# Redesigning an antibody Fv against a DUF4286 family protein

The target, a DUF4286 family protein from an Alphaproteobacteria bacterium: MIGSEWLLVVTVDVDADVEADWNTWYDTVHAPDALACPGVRNCVRLVDERPARVRGMDSRPGDNGRAYITIYEIDGPHVLETKEFQAMRGWAHFADKVRSTTRCYRTTRKEFARR

The starting Fv: VH: QVQLVQSGAEVKKPGSSVKVSCKASGGTSKYWRFSWVRQAPGQGLEWMGWITLLPGKANYAQKFQGRVIITADESSNTAYMELNSLKSEDTAVYYCAKLRLVKDSSGNPTPIRVFDIWGQGTMVTVSS VL: DIVLTQTPLSLPVSLGDQASISCRSSQSLLQSNGINALHWYLQKPGQSPKLLIYKASDRASGVPDRFSGSGSGTDFTLKISRVEAEDLGVYFCSQSAVLHPITFGAGTKLELK

The two are predicted to dock like this:
């Protein structure tokens, strides 16, 4: 399933009025530029299946948009410090239309498989 | 089909500036990426930088940082390259070219880009 | 910067000959997805460059079967099985393995003997 020791996980709430354009930009500009950075191995994008909330936090900041996750498999946290990555980061003209968090994760090396 | 049409040849004096235009026609997208590449007489190709029409942020080769300004006008599908403080060594044909994302065997975009469509070139001659 | 070294710089041929052009990269161009970010362009006399081969071995639209690319990592070859008059010009290899700069080989001039 996940083969990398390190993941960069980006969560995004995007305003509905720009969602289609933001996805076009993400798929044709942003993700390809991220993949071109040294130490970025792979990228997958996820969208929420339904408006159902995950229990615990209602963090919707008053918009009607959708929630997305981008998962990058990376070589390690040093990737975030490269000139290439710093040059591509950011939301461009969408900055006021998205809310995002970025976290760098390392596997605990514990894998729980179905028997 | 898509064509890139560049502005005409220019003769310039050392120390001056030149601005070359590149207009895309025949179908464009605001997220198309254009690159500027120059070729001195009898010489190879040298990449100068690129710009995506929107948001219009340029990236420059280090050699040209501080001397080149690459801009775009998304509404007219036109990219521009301005080279300042011209020297005789800047005498070259200046090309614009559209960068295309290459897809993998599953049809997914990759980070790999190729120069897909080239303009006709603009000769810039710098002489005293 | 990735340096691409082409050999030979000049390749005199007779029409109908087989031609072979080498491009060697200072670093591997093999990406984690298994794709080589090495491309070939042909510049015919008086014309702009045109894409010929991409991803080391894939022919661009309209490129005849007599053109083939091969290689991986640091060593790449362009072959023309039977040179025609329209094939004369300068062949450039180029890499796009890094965001900046994209770099080119110095070119190989394919010309008549």
């Amino acid at each position: 399933m996940i083969g990398s020791e390190w993941l960069l996980v980006v969560t995004v709430d995007v305003d509905a009025d720009v969602e289609a354009d933001w996805n076009t930009w993400y798929d044709t500009v942003h993700a390809p530029d991220a993949l071109a950075c040294p130490g970025v191995r792979n990228c997958v994008r996820l969208v929420d299946e339904r408006p159902a909330r995950v229990r615990g936090m209602d963090s919707r900041p008053g918009d009607n948009g959708r929630a997305y996750i981008t998962i990058y498999e990376i070589d390690g946290p040093h990737v975030l410090e490269t000139k290439e990555f710093q040059a591509m980061r950011g939301w461009a003209h969408f900055a006021d239309k998205v809310r995002s968090t970025t976290r760098c994760y390392r596997t605990t090396r514990k894998e729980f498989a179905r028997r | 089909q898509v064509q890139l049409v560049q502005s005409g040849a220019e003769v310039k004096k050392p120390g001056s500036s030149v601005k070359v235009s590149c207009k895309a026609s025949g179908g464009t997208s605001k997220y198309w990426r254009f690159s500027w590449v120059r070729q001195a007489p009898g010489q190879g190709l040298e990449w100068m930088g690129w710009i995506t029409l929107l948001p219009g942020k340029a990236n420059y080769a280090q050699k040209f940082q501080g001397r080149v300004i690459i801009t775009a006008d998304e509404s007219s599908n036109t990219a521009y390259m301005e080279l300042n403080s011209l020297k005789s060594e800047d005498t070259a044909v200046y090309y614009c070219a559209k960068l295309r994302l290459v897809k993998d065997s599953s049809g997914n975009p990759t980070p790999i880009r190729v120069f897909d469509i080239w303009g006709q070139g603009t000769m810039v001659t710098v002489s005293s | 910067d990735i340096v691409l070294t082409q050999t030979p710089l000049s390749l005199p041929v007779s029409l109908g000959d087989q031609a072979s052009i080498s491009c060697r990269s200072s670093q591997s161009l093999l990406q984690s997805n298994g794709i080589n970010a090495l491309h070939w362009y042909l510049q015919k006399p008086g014309q702009s460059p045109k894409l010929l081969i991409y991803k080391a071995s894939d022919r661009a639209s309209g490129v005849p079967d007599r053109f083939s690319g091969s290689g991986s990592g640091t060593d790449f070859t362009l072959k023309i099985s039977r040179v025609e008059a329209e094939d004369l010009g300068v062949y450039f290899c180029s890499q796009s393995a890094v965001l900046h700069p994209i770099t080119f080989g110095a070119g190989t001039k394919l010309e008549l003997k």

The site is mainly helical, spanning target Asp21 to Ala36 and Lys83 to Met88, with loop residues Pro38 and His93 and strand residue Arg41 alongside. VH supplies salt bridges, hydrogen bonds and nonpolar packing, while VL reaches target Ala36, Arg41 and Glu84. Residues are numbered sequentially along each chain.

All structures and changes in binding described here are computed, not measured. Each design is built from and compared with the reference, the best design so far.

## Design 1

VH receives serine in place of Leu54, tyrosine in place of Pro55 and lysine in place of Thr110. Leu54 rests on target His93 and Pro55 on Ala92, while Thr110 grazes Pro32.

The design is predicted to bind much more weakly. No reliable complex emerges, so its contacts are unknown. Losing the nonpolar surface beside target His93 may contribute.

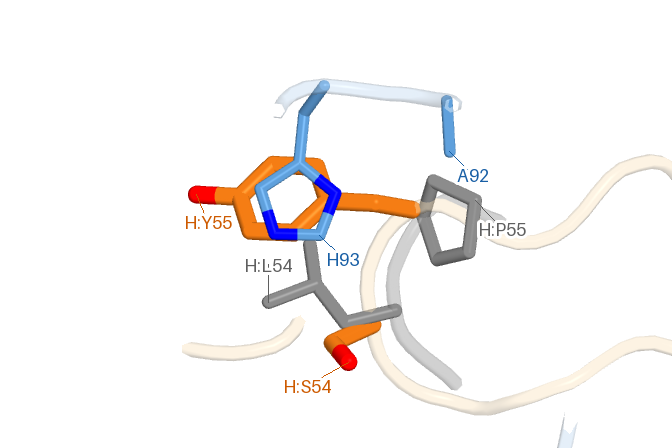
VH Tyr55 and Ser54 near target Ala92 and His93, with old side chains gray, new ones orange and target residues blue. Each close-up shows one of several predicted models, with close polar atoms joined by dashes; the text counts only contacts that most of the models share.

## Design 2

Here VH has phenylalanine in place of Leu54, proline in place of Asn108 and valine in place of Pro111. Leu54 contacts target His93, Asn108 has no lasting partner, and Pro111 lies against Leu35 and Ala36.

The calculation strongly disfavors the design and cannot place it with confidence. Adding one proline and removing another could reshape CDR-H3, though no single substitution can be blamed.

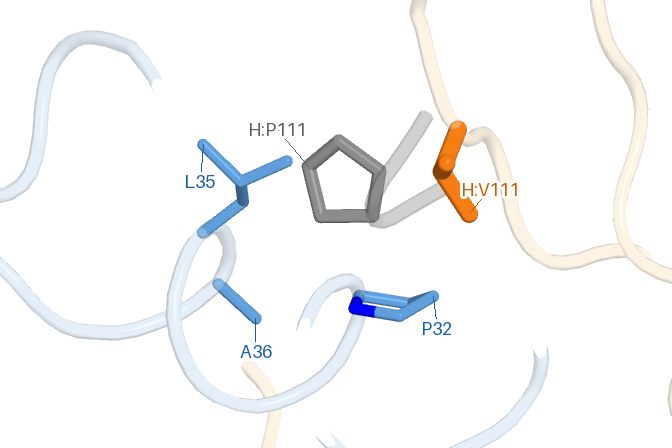
Valine in place of VH Pro111, laid onto the reference pose beside target Pro32, Leu35 and Ala36.

## Design 3

The substitutions are serine in place of VH Pro55, leucine in place of VH Arg113 and threonine in place of VL Leu99. The old residues respectively touch target Ala92, form a salt bridge with Asp33, and pack against Ala36 and Glu84.

Predicted binding is far weaker, and the pose is uncertain. Leucine cannot pair with a carboxylate, and threonine offers less nonpolar surface than leucine; either could matter.

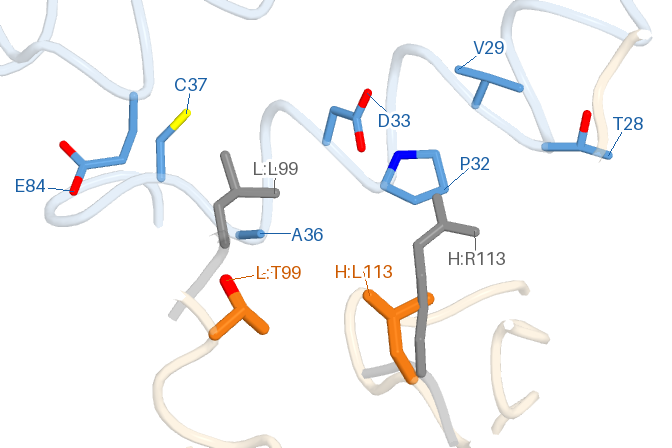
VL Thr99 and VH Leu113 with target residues including Asp33, Ala36 and Glu84.

## Design 4

VL takes methionine in place of His100, a CDR-L3 residue with no persistent target contact.

This design is predicted to bind more tightly and becomes the reference. Met100 brushes target Lys83, Glu84 and Ala87. VL Leu99 gains a backbone-to-backbone hydrogen bond with target Ala36, and VH Pro111 now packs against Pro32. The flexible, nonpolar methionine probably suits the helix surface and helps neighboring residues settle.

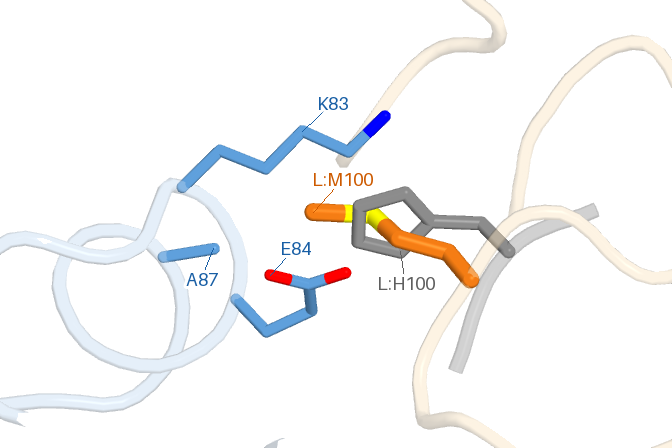
Methionine in place of VL His100, beside target Lys83, Glu84 and Ala87.

## Design 5

This design puts leucine in place of VH Ser29, phenylalanine in place of VH Arg113 and histidine in place of VL Met100. Ser29 has no stable target contact. Arg113 bonds to target Asp33 and the Thr28 backbone, and Met100 lightly touches Lys83, Glu84 and Ala87.

It ranks far lower. Neither Leu29 nor Phe113 engages the target, and His100 only skims Ala36 and Glu84. VH Arg33 gains hydrogen bonds to the target backbone, but those from VH Tyr31 to target His93 and from VL Ser32 to target Arg41 disappear. Losing the salt bridge and undoing the methionine substitution probably both cost something.

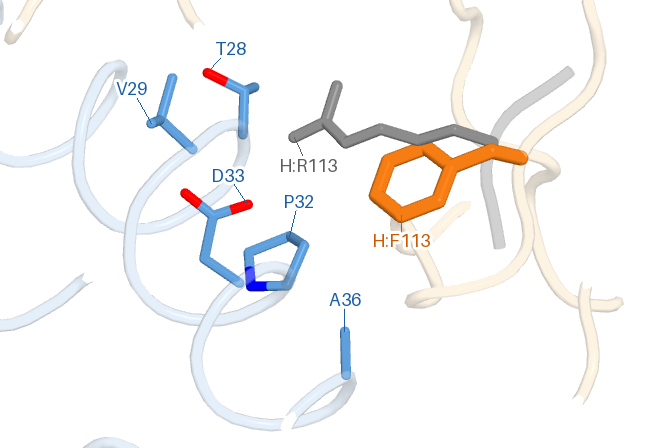
Phenylalanine in place of VH Arg113, with target Thr28, Val29, Pro32, Asp33 and Ala36.

## Design 6

The sole substitution is phenylalanine in place of VH Leu54, which leans on target His93.

Predicted binding is essentially unchanged, and design 4 remains the reference. Phe54 packs against the same histidine, while VH Pro55 shifts from target Ala92 to His93. Either hydrophobic side chain appears adequate here.

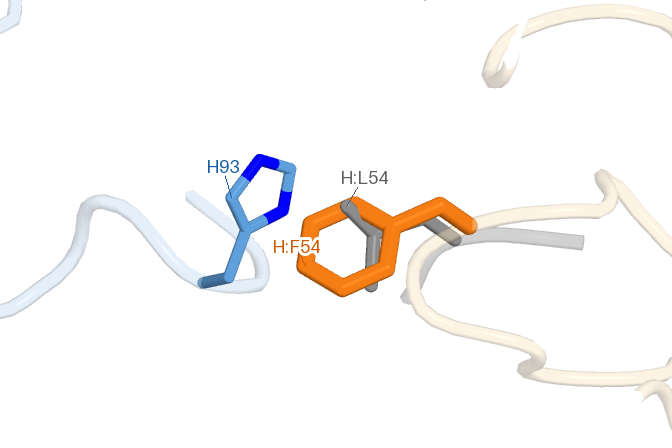
Phenylalanine in place of VH Leu54, next to target His93.

## Design 7

VH carries leucine in place of Lys30, phenylalanine in place of Leu101 and lysine in place of Pro111. Lys30 pairs with target Asp21, Leu101 covers Thr28 and Pro32, and Pro111 meets Pro32, Leu35 and Ala36.

Predicted binding is sharply reduced, with no dependable model of the complex. Removing a salt bridge and bringing a charge to a nonpolar patch are both plausible causes.

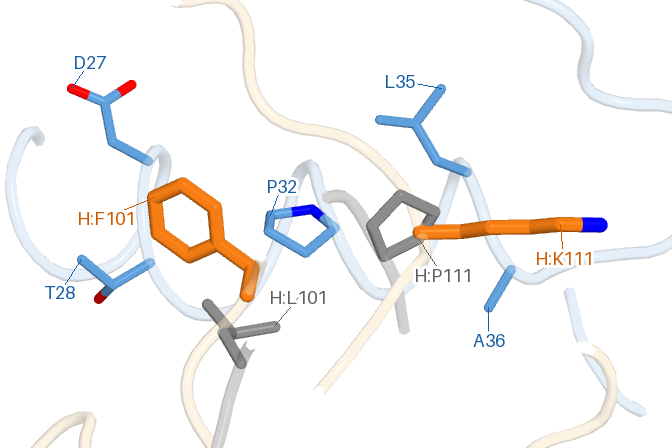
VH Phe101 and Lys111 near target Asp27, Thr28, Pro32, Leu35 and Ala36.

## Design 8

VH now has isoleucine in place of Thr28, phenylalanine in place of Leu54 and leucine in place of Arg100. Of the old residues, only Leu54 holds a steady contact, with target His93.

The design ranks lower. Phe54 spreads across target Asp21, Trp25, His93 and Phe94, but VH Pro111 loses target Pro32, and Ile28 and Leu100 find no partner. Since phenylalanine alone is neutral, the other substitutions may act indirectly through loop shape. Broader contact at one position does not guarantee a better prediction.

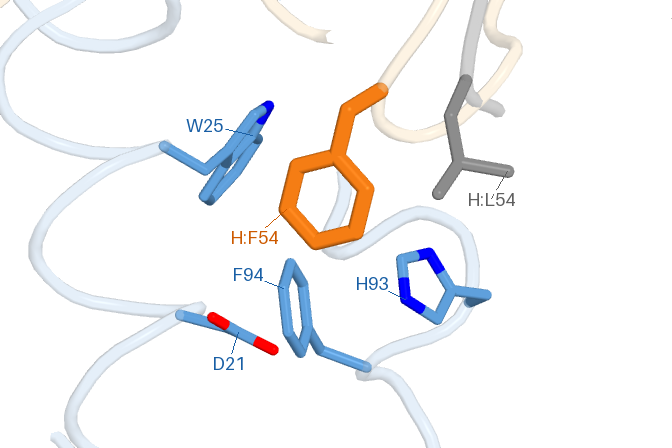
Phenylalanine in place of VH Leu54, among target Asp21, Trp25, His93 and Phe94.

## Design 9

Phenylalanine in place of VH Leu54 is combined with alanine in place of VH Pro55 and isoleucine in place of VL Val98. Leu54 and Pro55 sit against target His93 and Ala92 respectively, and Val98 grazes Ala36 and Pro38.

The calculation favors this combination, which becomes the reference. The Phe54 backbone hydrogen-bonds to target His93, Ala55 lightly touches Trp25, Ala92 and His93, and Ile98 extends to Glu84. Replacing proline may let CDR-H2 adjust, but the longer isoleucine could also contribute.

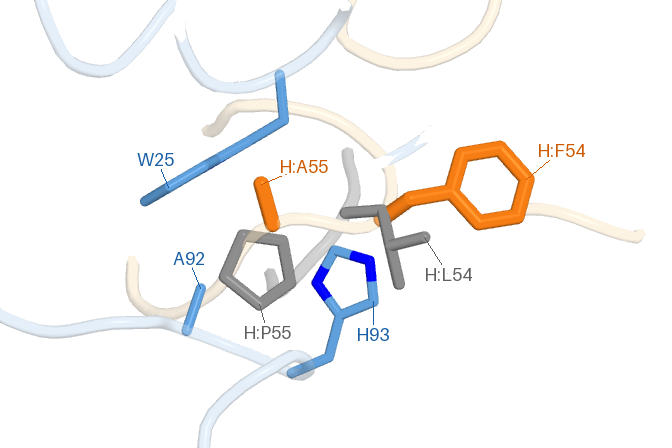
VH Ala55 and Phe54 beside target Trp25, Ala92 and His93.

## Design 10

The substitutions are serine in place of VH Trp32, proline in place of VH Lys57 and serine in place of VL Pro101. None of the old residues stays in contact with the target.

Predicted binding is stronger, making this the new reference. The new residues do not engage the target either, yet VL Ser32 now packs against target Arg41, and VL Ile98 against Pro38 and Glu84. The effect is presumably indirect, and its source cannot be isolated.

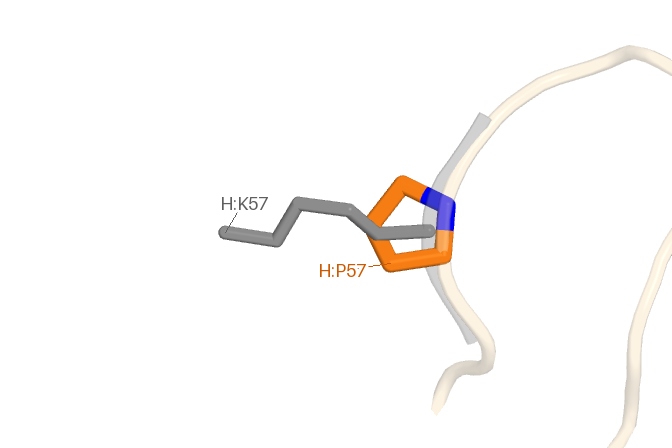
Proline in place of VH Lys57, with no target residue close enough to be drawn.

## Design 11

This design has leucine in place of VH Tyr31, leucine in place of VL Ile98 and isoleucine in place of VL Leu99. Tyr31 hydrogen-bonds to target Asp21 and His93 and packs against Thr24, Trp25 and Val29. Ile98 touches Pro38 and Glu84, and Leu99 lies among Asp33, Ala36, Glu84 and Met88.

It is predicted to bind far more weakly. Leu31 keeps some packing but loses the hydrogen bonds. Leu98 gives up target Glu84, Ile99 gives up Met88, and VL Met100 loses Ala87. A new hydrogen bond from VH Gln62 to target Lys83 does not compensate. The missing tyrosine ring and hydroxyl are a likely cause, though the VL changes may share responsibility.

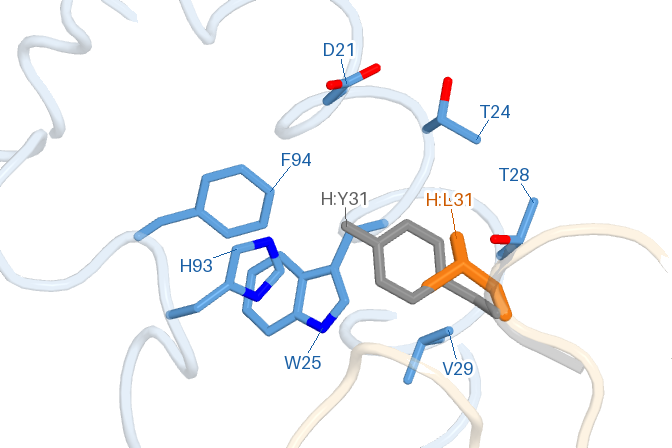
Leucine in place of VH Tyr31, with target residues including Asp21, Trp25, Val29 and His93.

## Design 12

VL receives phenylalanine in place of Leu99, which packs against target Asp33, Ala36, Glu84 and Met88 and shares a backbone hydrogen bond with Ala36.

The design ranks about level with the reference, so leucine stays. Phe99 preserves these interactions and also reaches target Cys37 and Ala87. There seems to be room for a ring, but no clear benefit from it.

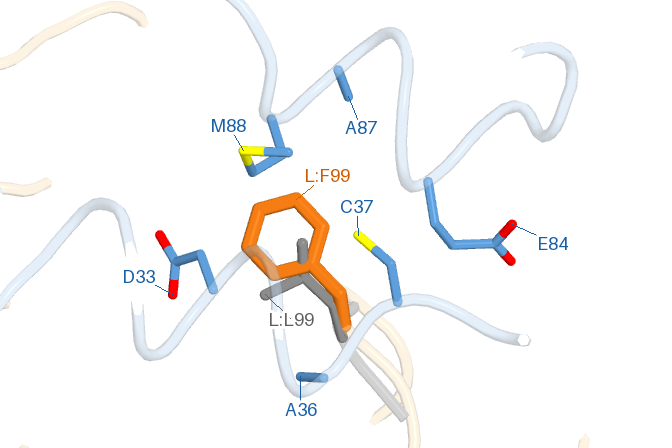
Phenylalanine in place of VL Leu99, among target Asp33, Ala36, Cys37, Glu84, Ala87 and Met88.

## Design 13

Valine in place of VH Tyr31 accompanies tyrosine in place of VH Arg113 and isoleucine in place of VL Leu99. The old residues bond to target Asp21 and His93, to Thr28 and Asp33, and to the Ala36 backbone, respectively.

Predicted binding is greatly reduced, and the Fv finds no convincing orientation. Valine cannot supply tyrosine's side-chain hydrogen bonds, nor tyrosine arginine's charge, so several losses may add up.

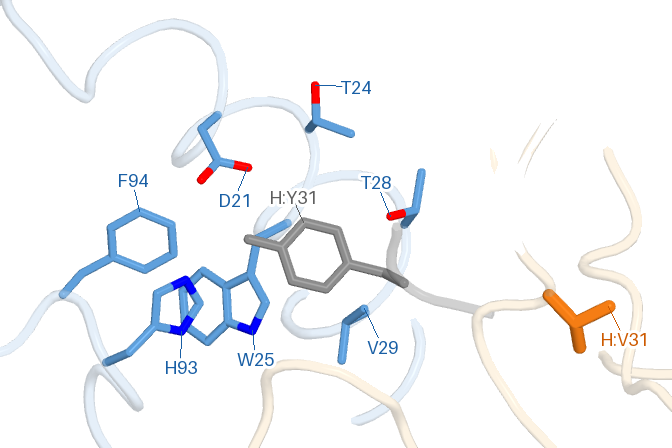
Valine in place of VH Tyr31, laid onto the reference pose near target Asp21, Trp25, Val29 and His93.

## Design 14

The Fv takes leucine in place of VH Lys30, asparagine in place of VH Arg33 and aspartate in place of VL Leu99. Lys30 and Arg33 form salt bridges with target Asp21 and Asp33 respectively, and Leu99 packs between target helices.

The calculation heavily disfavors the design, leaving its pose unresolved. It removes positive charges facing an acidic surface and adds a negative one near target Asp33 and Glu84, which probably hurts on both counts.

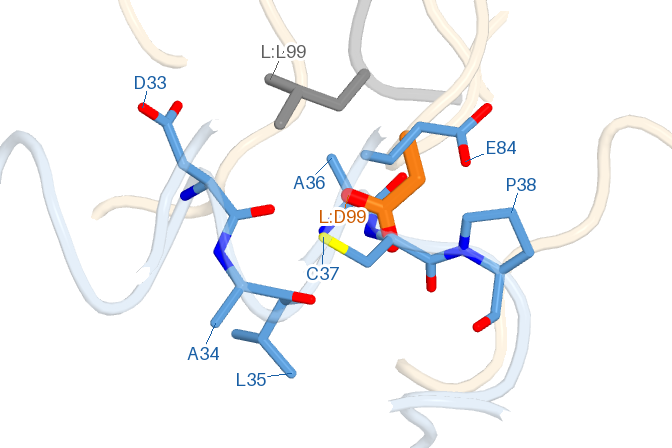
Aspartate in place of VL Leu99, laid onto the reference pose near target Asp33, Ala36 and Glu84.

## What the predictions favor

Design 10 is the best overall, with a confidently modelled interface and much stronger predicted binding than the start. It carries forward Ser32, Phe54, Ala55 and Pro57 in VH, and Ile98, Met100 and Ser101 in VL.

Its sequence: VH: QVQLVQSGAEVKKPGSSVKVSCKASGGTSKYSRFSWVRQAPGQGLEWMGWITLFAGPANYAQKFQGRVIITADESSNTAYMELNSLKSEDTAVYYCAKLRLVKDSSGNPTPIRVFDIWGQGTMVTVSS VL: DIVLTQTPLSLPVSLGDQASISCRSSQSLLQSNGINALHWYLQKPGQSPKLLIYKASDRASGVPDRFSGSGSGTDFTLKISRVEAEDLGVYFCSQSAILMSITFGAGTKLELK

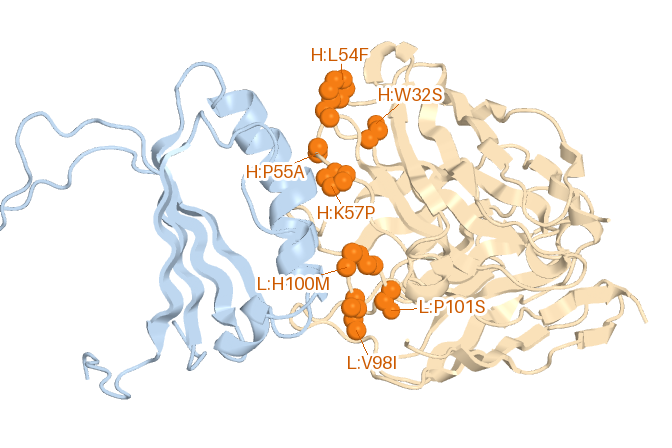
The final complex, with the target pale blue, the Fv pale orange and side chains that differ from the start as orange spheres.

The predictions favor positive charge facing the target's aspartates: VH Lys30 opposite target Asp21, and VH Arg33 and Arg113 opposite target Asp33. VH Tyr31 supplies both a ring for packing and hydrogen bonds to target Asp21 and His93. Every design replacing one of these residues ranks far lower, although always with other substitutions present.

Nonpolar side chains suit the rest of the site. VH Leu101 and Pro111 cover the target helix from Thr28 to Ala36, and leucine or phenylalanine serves at VH 54. In VL, the calculation favors Ile98 beside target Pro38, leucine or phenylalanine at 99, and methionine at 100, the only improvement traced to a single substitution. VL Ser32 holds the backbone of target Arg41.

On this evidence, avoid neutralizing the basic residues, shrinking VH Tyr31, or putting polar or beta-branched side chains at VL 99. Larger rings at VH 54 or VL 99 bring no predicted gain alone, and loop residues that never touch the target still deserve care.